Point mutations in a minibinder against acylphosphatase

The target is an acylphosphatase from Euryarchaeota: MKTIEIRISGRVQGVGFRACVRKIATDLGIGGEVMNLPDGKVLITATGEPVVLDKFASMLYGCPRVIIRDLSLQEIPLVRFPEFTIQRGAYQYST

The starting design is a 93-residue minibinder: SPAEERRLFRRFLGAMLYFYRQAQGRIREMRKYNPRLARAAQRLFEQYRRVLRRLQRRGSVTLAEIREVQRIYKQMNRYYLEFEEEMRREAAQ

Predicted starting complex, target first:
Amino acid sequence: MKTIEIRISGRVQGVGFRACVRKIATDLGIGGEVMNLPDGKVLITATGEPVVLDKFASMLYGCPRVIIRDLSLQEIPLVRFPEFTIQRGAYQYST
Amino acid sequence: SPAEERRLFRRFLGAMLYFYRQAQGRIREMRKYNPRLARAAQRLFEQYRRVLRRLQRRGSVTLAEIREVQRIYKQMNRYYLEFEEEMRREAAQ
């Protein structure tokens, strides 16, 4: 198992992307979290088997109403997650 | 396990089939307003279709093929964004 951070830009906020990410991750048995960032990107932290994480990242491109311009992956130290959740960030306080 | 691998492949293939159907609709819409961009998207879609057919026949997917599909998604999305930006600019005039 490994943990990755995925940073995603494009039309990815305000279009239901975080819910789609959670559904795909849950279907694949991946633990982690997803949140909106203040700069308009989405941050995902995900833990799973390497090939499953690659499938996960590819499947995000199929989320409805979402258009991913760029998707970058970085491995980070292992973190275990009991499930996949949507987290609230500072961006969530914007009006 | 072999059963888990088959399940994960079917999930991946399902996502590919969804993208296939969405791309058909989006390229049809692009063709109405920007035939040059639609032709570029159609060429990439034909490459995607060949990959999809290969995976369906074989019943499995390699890491290299997962990454090939991801590259196609990324480029197709760039075409979608270019089209939407063009339409917004024309609507603002």

The site comprises target helix residues D27 and L28, a helical stretch from V51 to G62, strand residues from I67 to L73, and loop residues R11 and P64. The binder meets it with helices 1 and 3. All structures and effects on binding reported here come from computation, not experiment. Each variant adds one mutation to the current lead, initially the starting design.

The N77F variant is predicted to bind the target far worse. In binder helix 3, N77 lies against target I67 and hydrogen-bonds to the backbone of I68, whereas the variant has no reliably modelled pose. Phenylalanine cannot form that hydrogen bond, which may account for the loss.

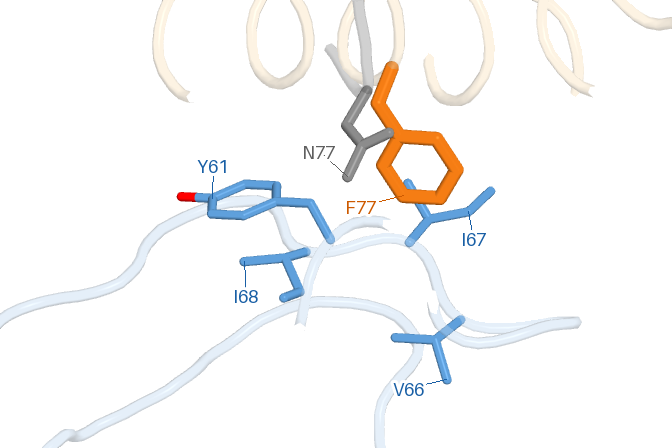
N77F overlaid on the earlier design's pose, with the old side chain in gray, the new one in orange, and target Y61, V66, I67 and I68 in blue. These views use one predicted model apiece and draw its polar contacts as dashes; the discussion ignores those that don't recur across predictions.

Next to the current lead, the L8K variant has much weaker predicted binding. L8, in binder helix 1, touches target L28, and with lysine the binder cannot be placed with confidence. A charge is probably costly at this leucine-to-leucine contact.

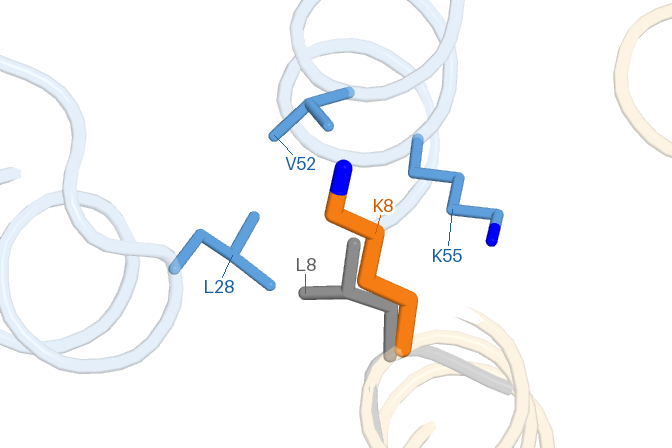
L8K overlaid on the earlier design's pose, with target L28, V52 and K55.

Applied to this binder, F12V is predicted to be highly detrimental to binding. The F12 ring extends from helix 1 onto target K55 and M59. The variant's pose is uncertain, but valine is plausibly too short to cover the same surface.

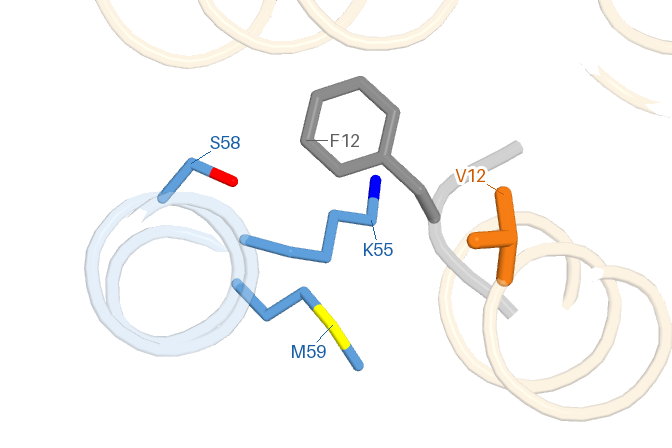
F12V with target K55, S58 and M59.

The Q70N variant is expected to bind about as well as the current lead and is not kept. In helix 3, Q70 rests on target Y61, while the shorter asparagine touches and hydrogen-bonds to S58 instead. Binder F12 also loses contact with target M59, so gains and losses may cancel.

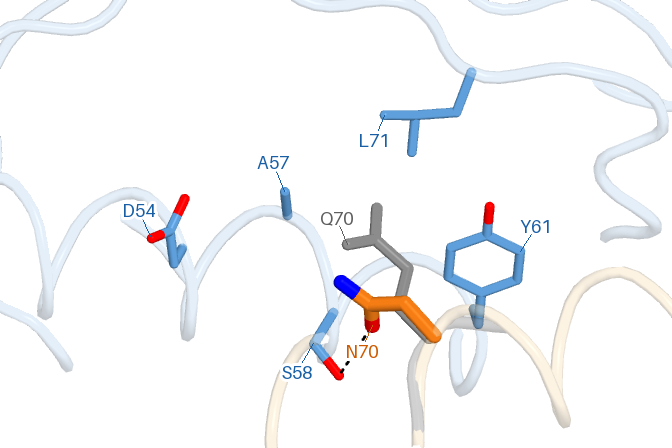
Q70N with target D54, A57, S58, Y61 and L71.

Compared with the current lead, the I66D variant is predicted to bind worse. I66, in helix 3, sits against target D54 and K55. No dependable pose emerges for the variant, though aspartate would remove nonpolar surface and could repel D54.

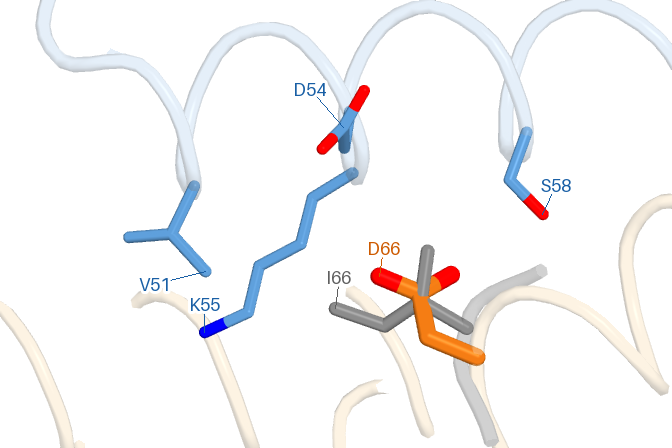
I66D overlaid on the earlier design's pose, with target V51, D54, K55 and S58.

In this binder, N77R is predicted to be very harmful to binding. The complex becomes uncertain, leaving no clear replacement for the asparagine's contacts with target I67 and I68. Arginine can donate hydrogen bonds yet fares as poorly as phenylalanine, suggesting that the target backbone calls for a short, well-positioned polar group.

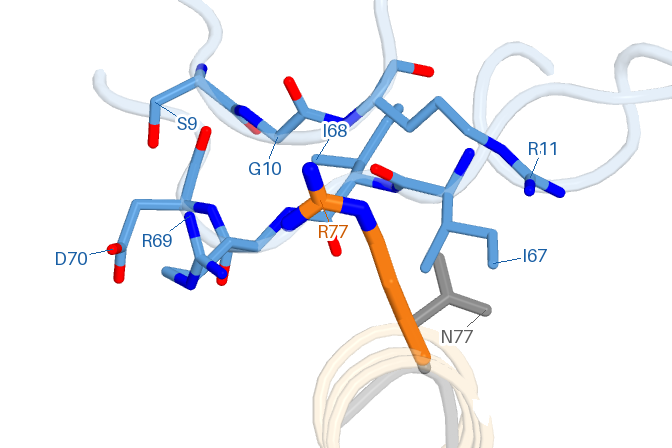
N77R overlaid on the earlier design's pose, with target residues including R11, I67, I68 and R69.

The I66H variant is computed to bind the target worse. As with aspartate, the isoleucine's packing against target D54 and K55 gives way to an unreliable pose. Both results fit a preference for a nonpolar side chain here, and the starting design remains the current lead.

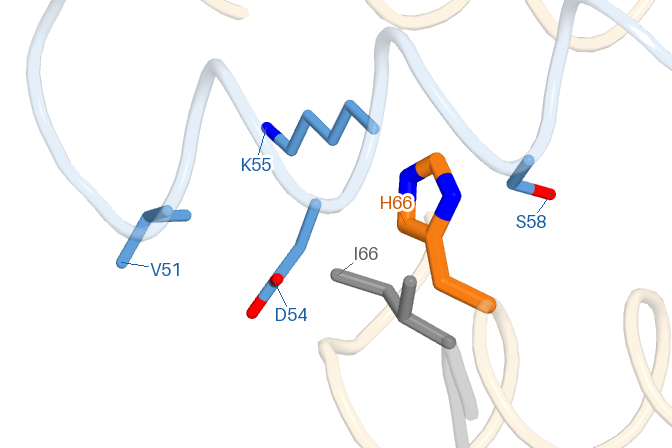
I66H with target V51, D54, K55 and S58.

Next to the current lead, the Y80F variant is predicted to bind far better. Y80, in helix 3, only grazes target I67, and phenylalanine, which lacks the hydroxyl, makes no persistent target contact. Elsewhere, binder R26 gains contact with target I67, and binder Y73 loses contact with target S58. These shifts do not readily explain so large a gain. Y80F is carried forward.

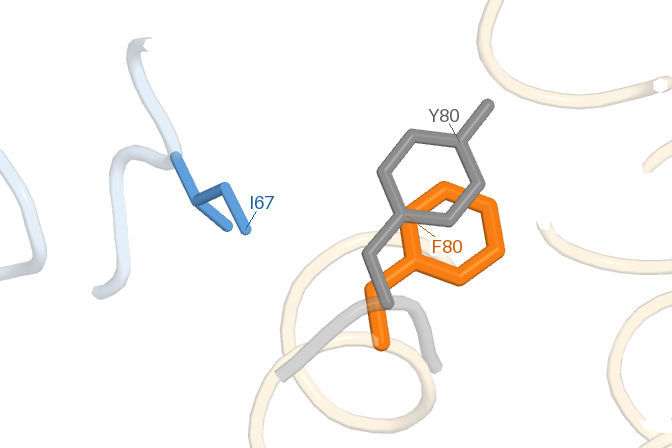
Y80F with target I67.

Applied to the new lead, F12M is predicted to be strongly detrimental to binding. Here F12 spans target K55, S58 and M59, but methionine reaches only M59. Binder Q70 also shifts from target Y61 to S58. A flexible hydrophobic chain appears to be a poor substitute for the broad ring, and F12 stays.

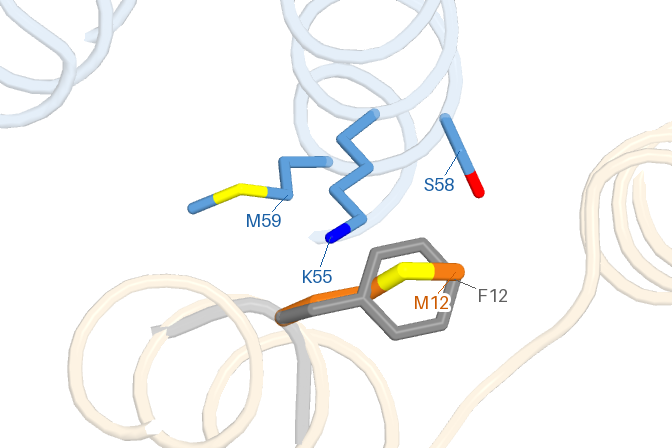
F12M with target K55, S58 and M59.

The Q70R variant is predicted to bind the target better. Where glutamine touches only target Y61, arginine lies along A57, S58 and Y61, forms a salt bridge with D54, and hydrogen-bonds to S58 and the D54 backbone. Target S58 also gains a hydrogen bond from the backbone of binder I66 and regains contact with binder Y73. Arginine's length and charge probably let it engage this helix more fully than glutamine or asparagine can. Q70R joins Y80F in the current lead.

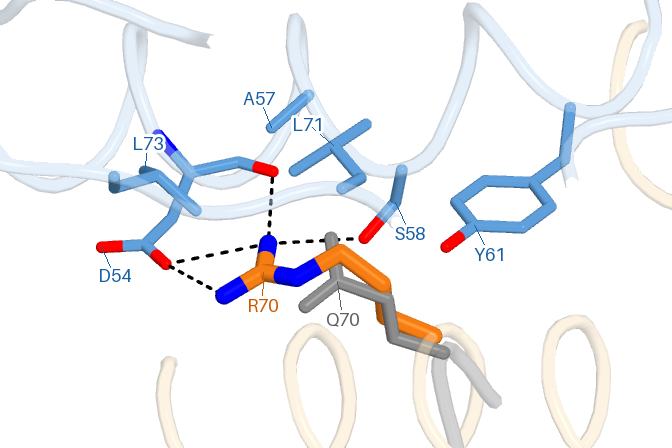
Q70R with target D54, A57, S58, Y61, L71 and L73.

Relative to the current lead, the R11L variant shows better computed binding. The binder's R11, in helix 1, touches target D27 and forms a salt bridge with it. Leucine gives up the charge pair but contacts both D27 and L28. Nonpolar packing may be worth more here than a salt bridge that competes with water. R11L is retained.

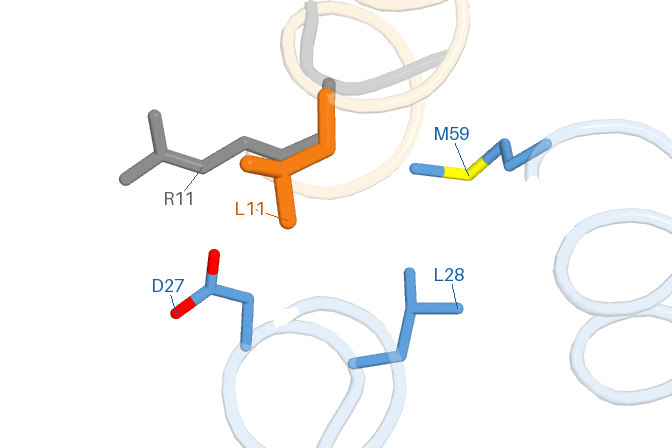
Binder mutation R11L with target D27, L28 and M59.

In this binder, Y73M is predicted to be beneficial for binding. From helix 3, methionine contacts target S58 and Y61 just as tyrosine does. The gains lie nearby, where binder M16 meets target M59, and binder F19 and K74 meet target Y61. The slimmer side chain may let its neighbors settle against the target helix. This variant becomes the current lead.

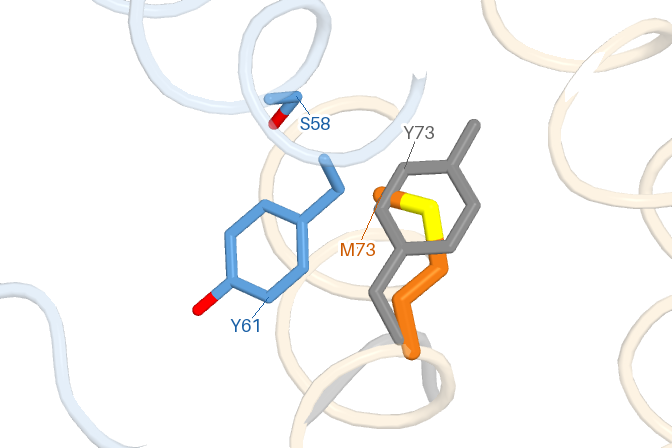
Y73M with target S58 and Y61.

The F12V variant, now built on this lead, is expected to bind worse. Valine keeps contact with target K55 and M59 but not S58. Binder L8 also separates from target L28, and binder M16 from target M59. The ring thus seems to support packing along helix 1, and F12 is kept.

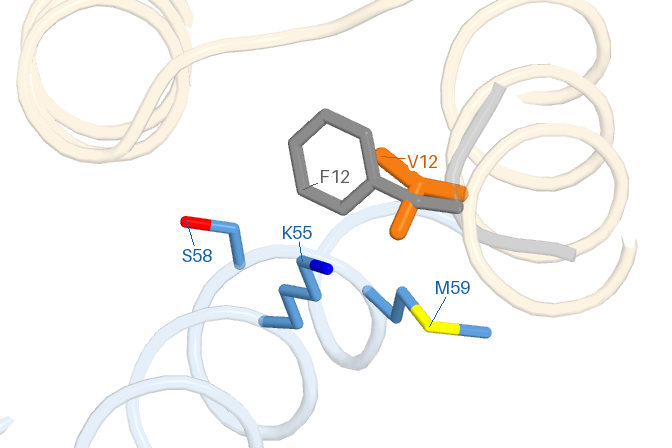
F12V with target K55, S58 and M59.

Next to the current lead, the V61M variant is predicted to bind about equally well. V61, in a binder loop, only brushes target K55. Methionine makes fuller contact, but binder M16 loses target M59, possibly offsetting the gain. The mutation is not adopted.

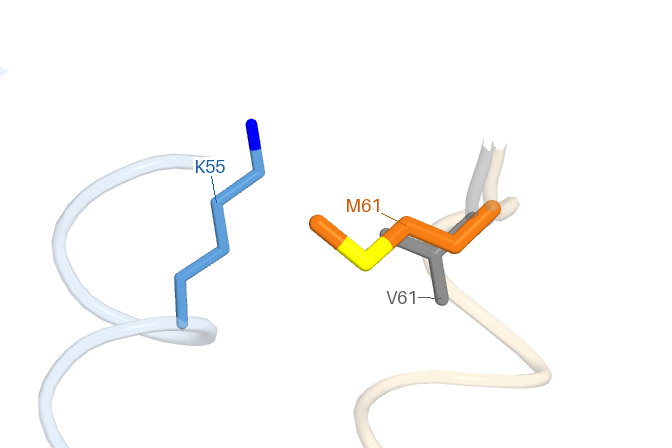
V61M with target K55.

Applied to this binder, E84A is predicted to be roughly neutral for binding. E84, in helix 3, forms a salt bridge with the target's R11 and touches I67, while alanine has no lasting target contact. This peripheral charge pair apparently contributes little, and the current lead is unchanged.

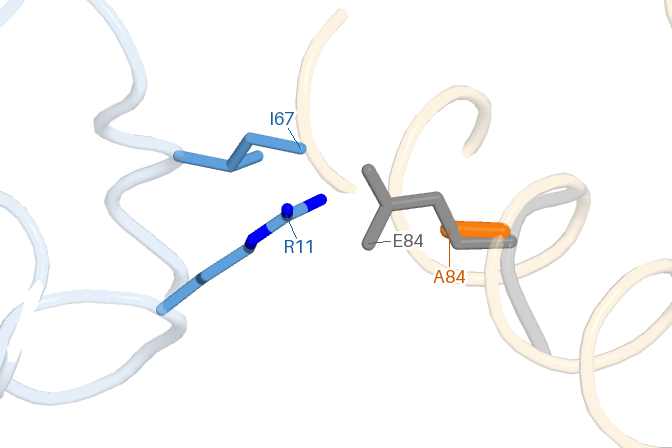
E84A with target R11 and I67.

The L63W variant is computed to bind about as well as the current lead. L63, in helix 3, touches target D54. Tryptophan keeps that contact, adds a hydrogen bond to D54 and reaches P50 and V51. The extra contacts bring no clear benefit, for no evident reason, and L63 stays.

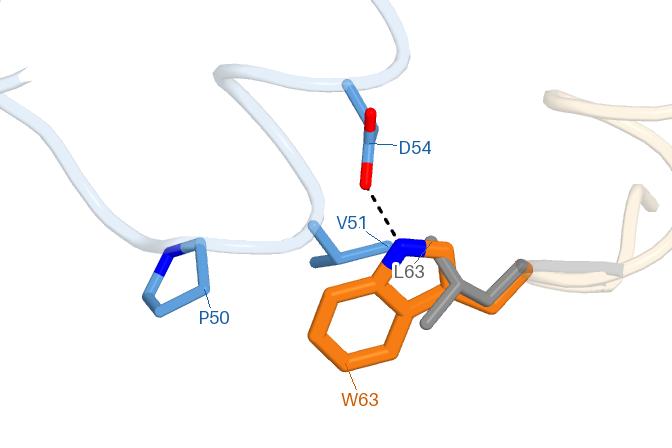
L63W with target P50, V51 and D54.

Compared with the current lead, the K74V variant has similar predicted binding. K74, in helix 3, lies against target Y61 and D70 and forms a salt bridge with the latter, whereas valine keeps only Y61. This salt bridge also seems dispensable, perhaps because water screens it. The mutation is not carried forward.

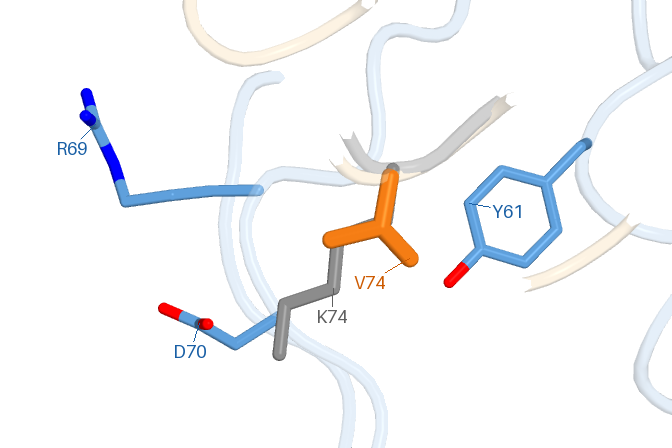
K74V with target Y61, R69 and D70.

The best design overall combines Y80F, Q70R, R11L and Y73M. Its interface is modelled with confidence, and it is predicted to bind far better than the starting design. Its sequence is: SPAEERRLFRLFLGAMLYFYRQAQGRIREMRKYNPRLARAAQRLFEQYRRVLRRLQRRGSVTLAEIREVRRIMKQMNRYFLEFEEEMRREAAQ

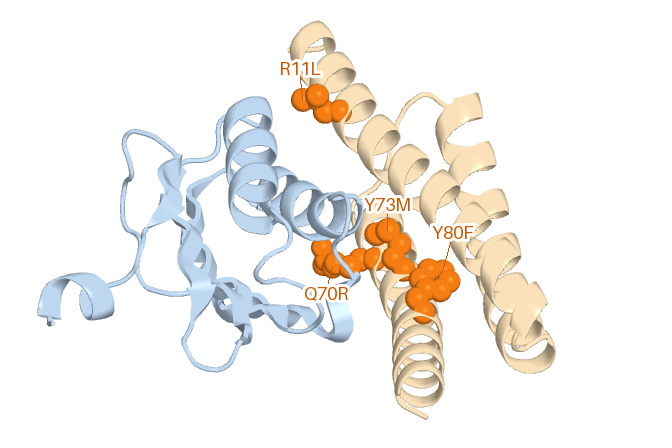
The final complex, with the target in pale blue, the binder in pale orange and the side chains that differ from the start as orange spheres.

The predictions favor a binder whose helix 1 presents a nonpolar face to target L28 and M59, with leucine at positions 8 and 11 and phenylalanine at 12. On helix 3, they favor a nonpolar isoleucine at 66, a long, positive arginine at 70 that spans target D54 to Y61, and a flexible methionine at 73. A compact asparagine at 77 appears to anchor the binder to the backbone of target I68. Phenylalanine is strongly preferred over tyrosine at 80, though no direct contact explains why.

The predictions argue against lysine at binder position 8, valine or methionine at 12, aspartate or histidine at 66, and bulky side chains at 77. Binder positions 61, 63, 74 and 84 each tolerate the one mutation tried, so adding packing or preserving a single salt bridge there seems to matter less than a close fit around target L28, S58, M59, Y61 and I68.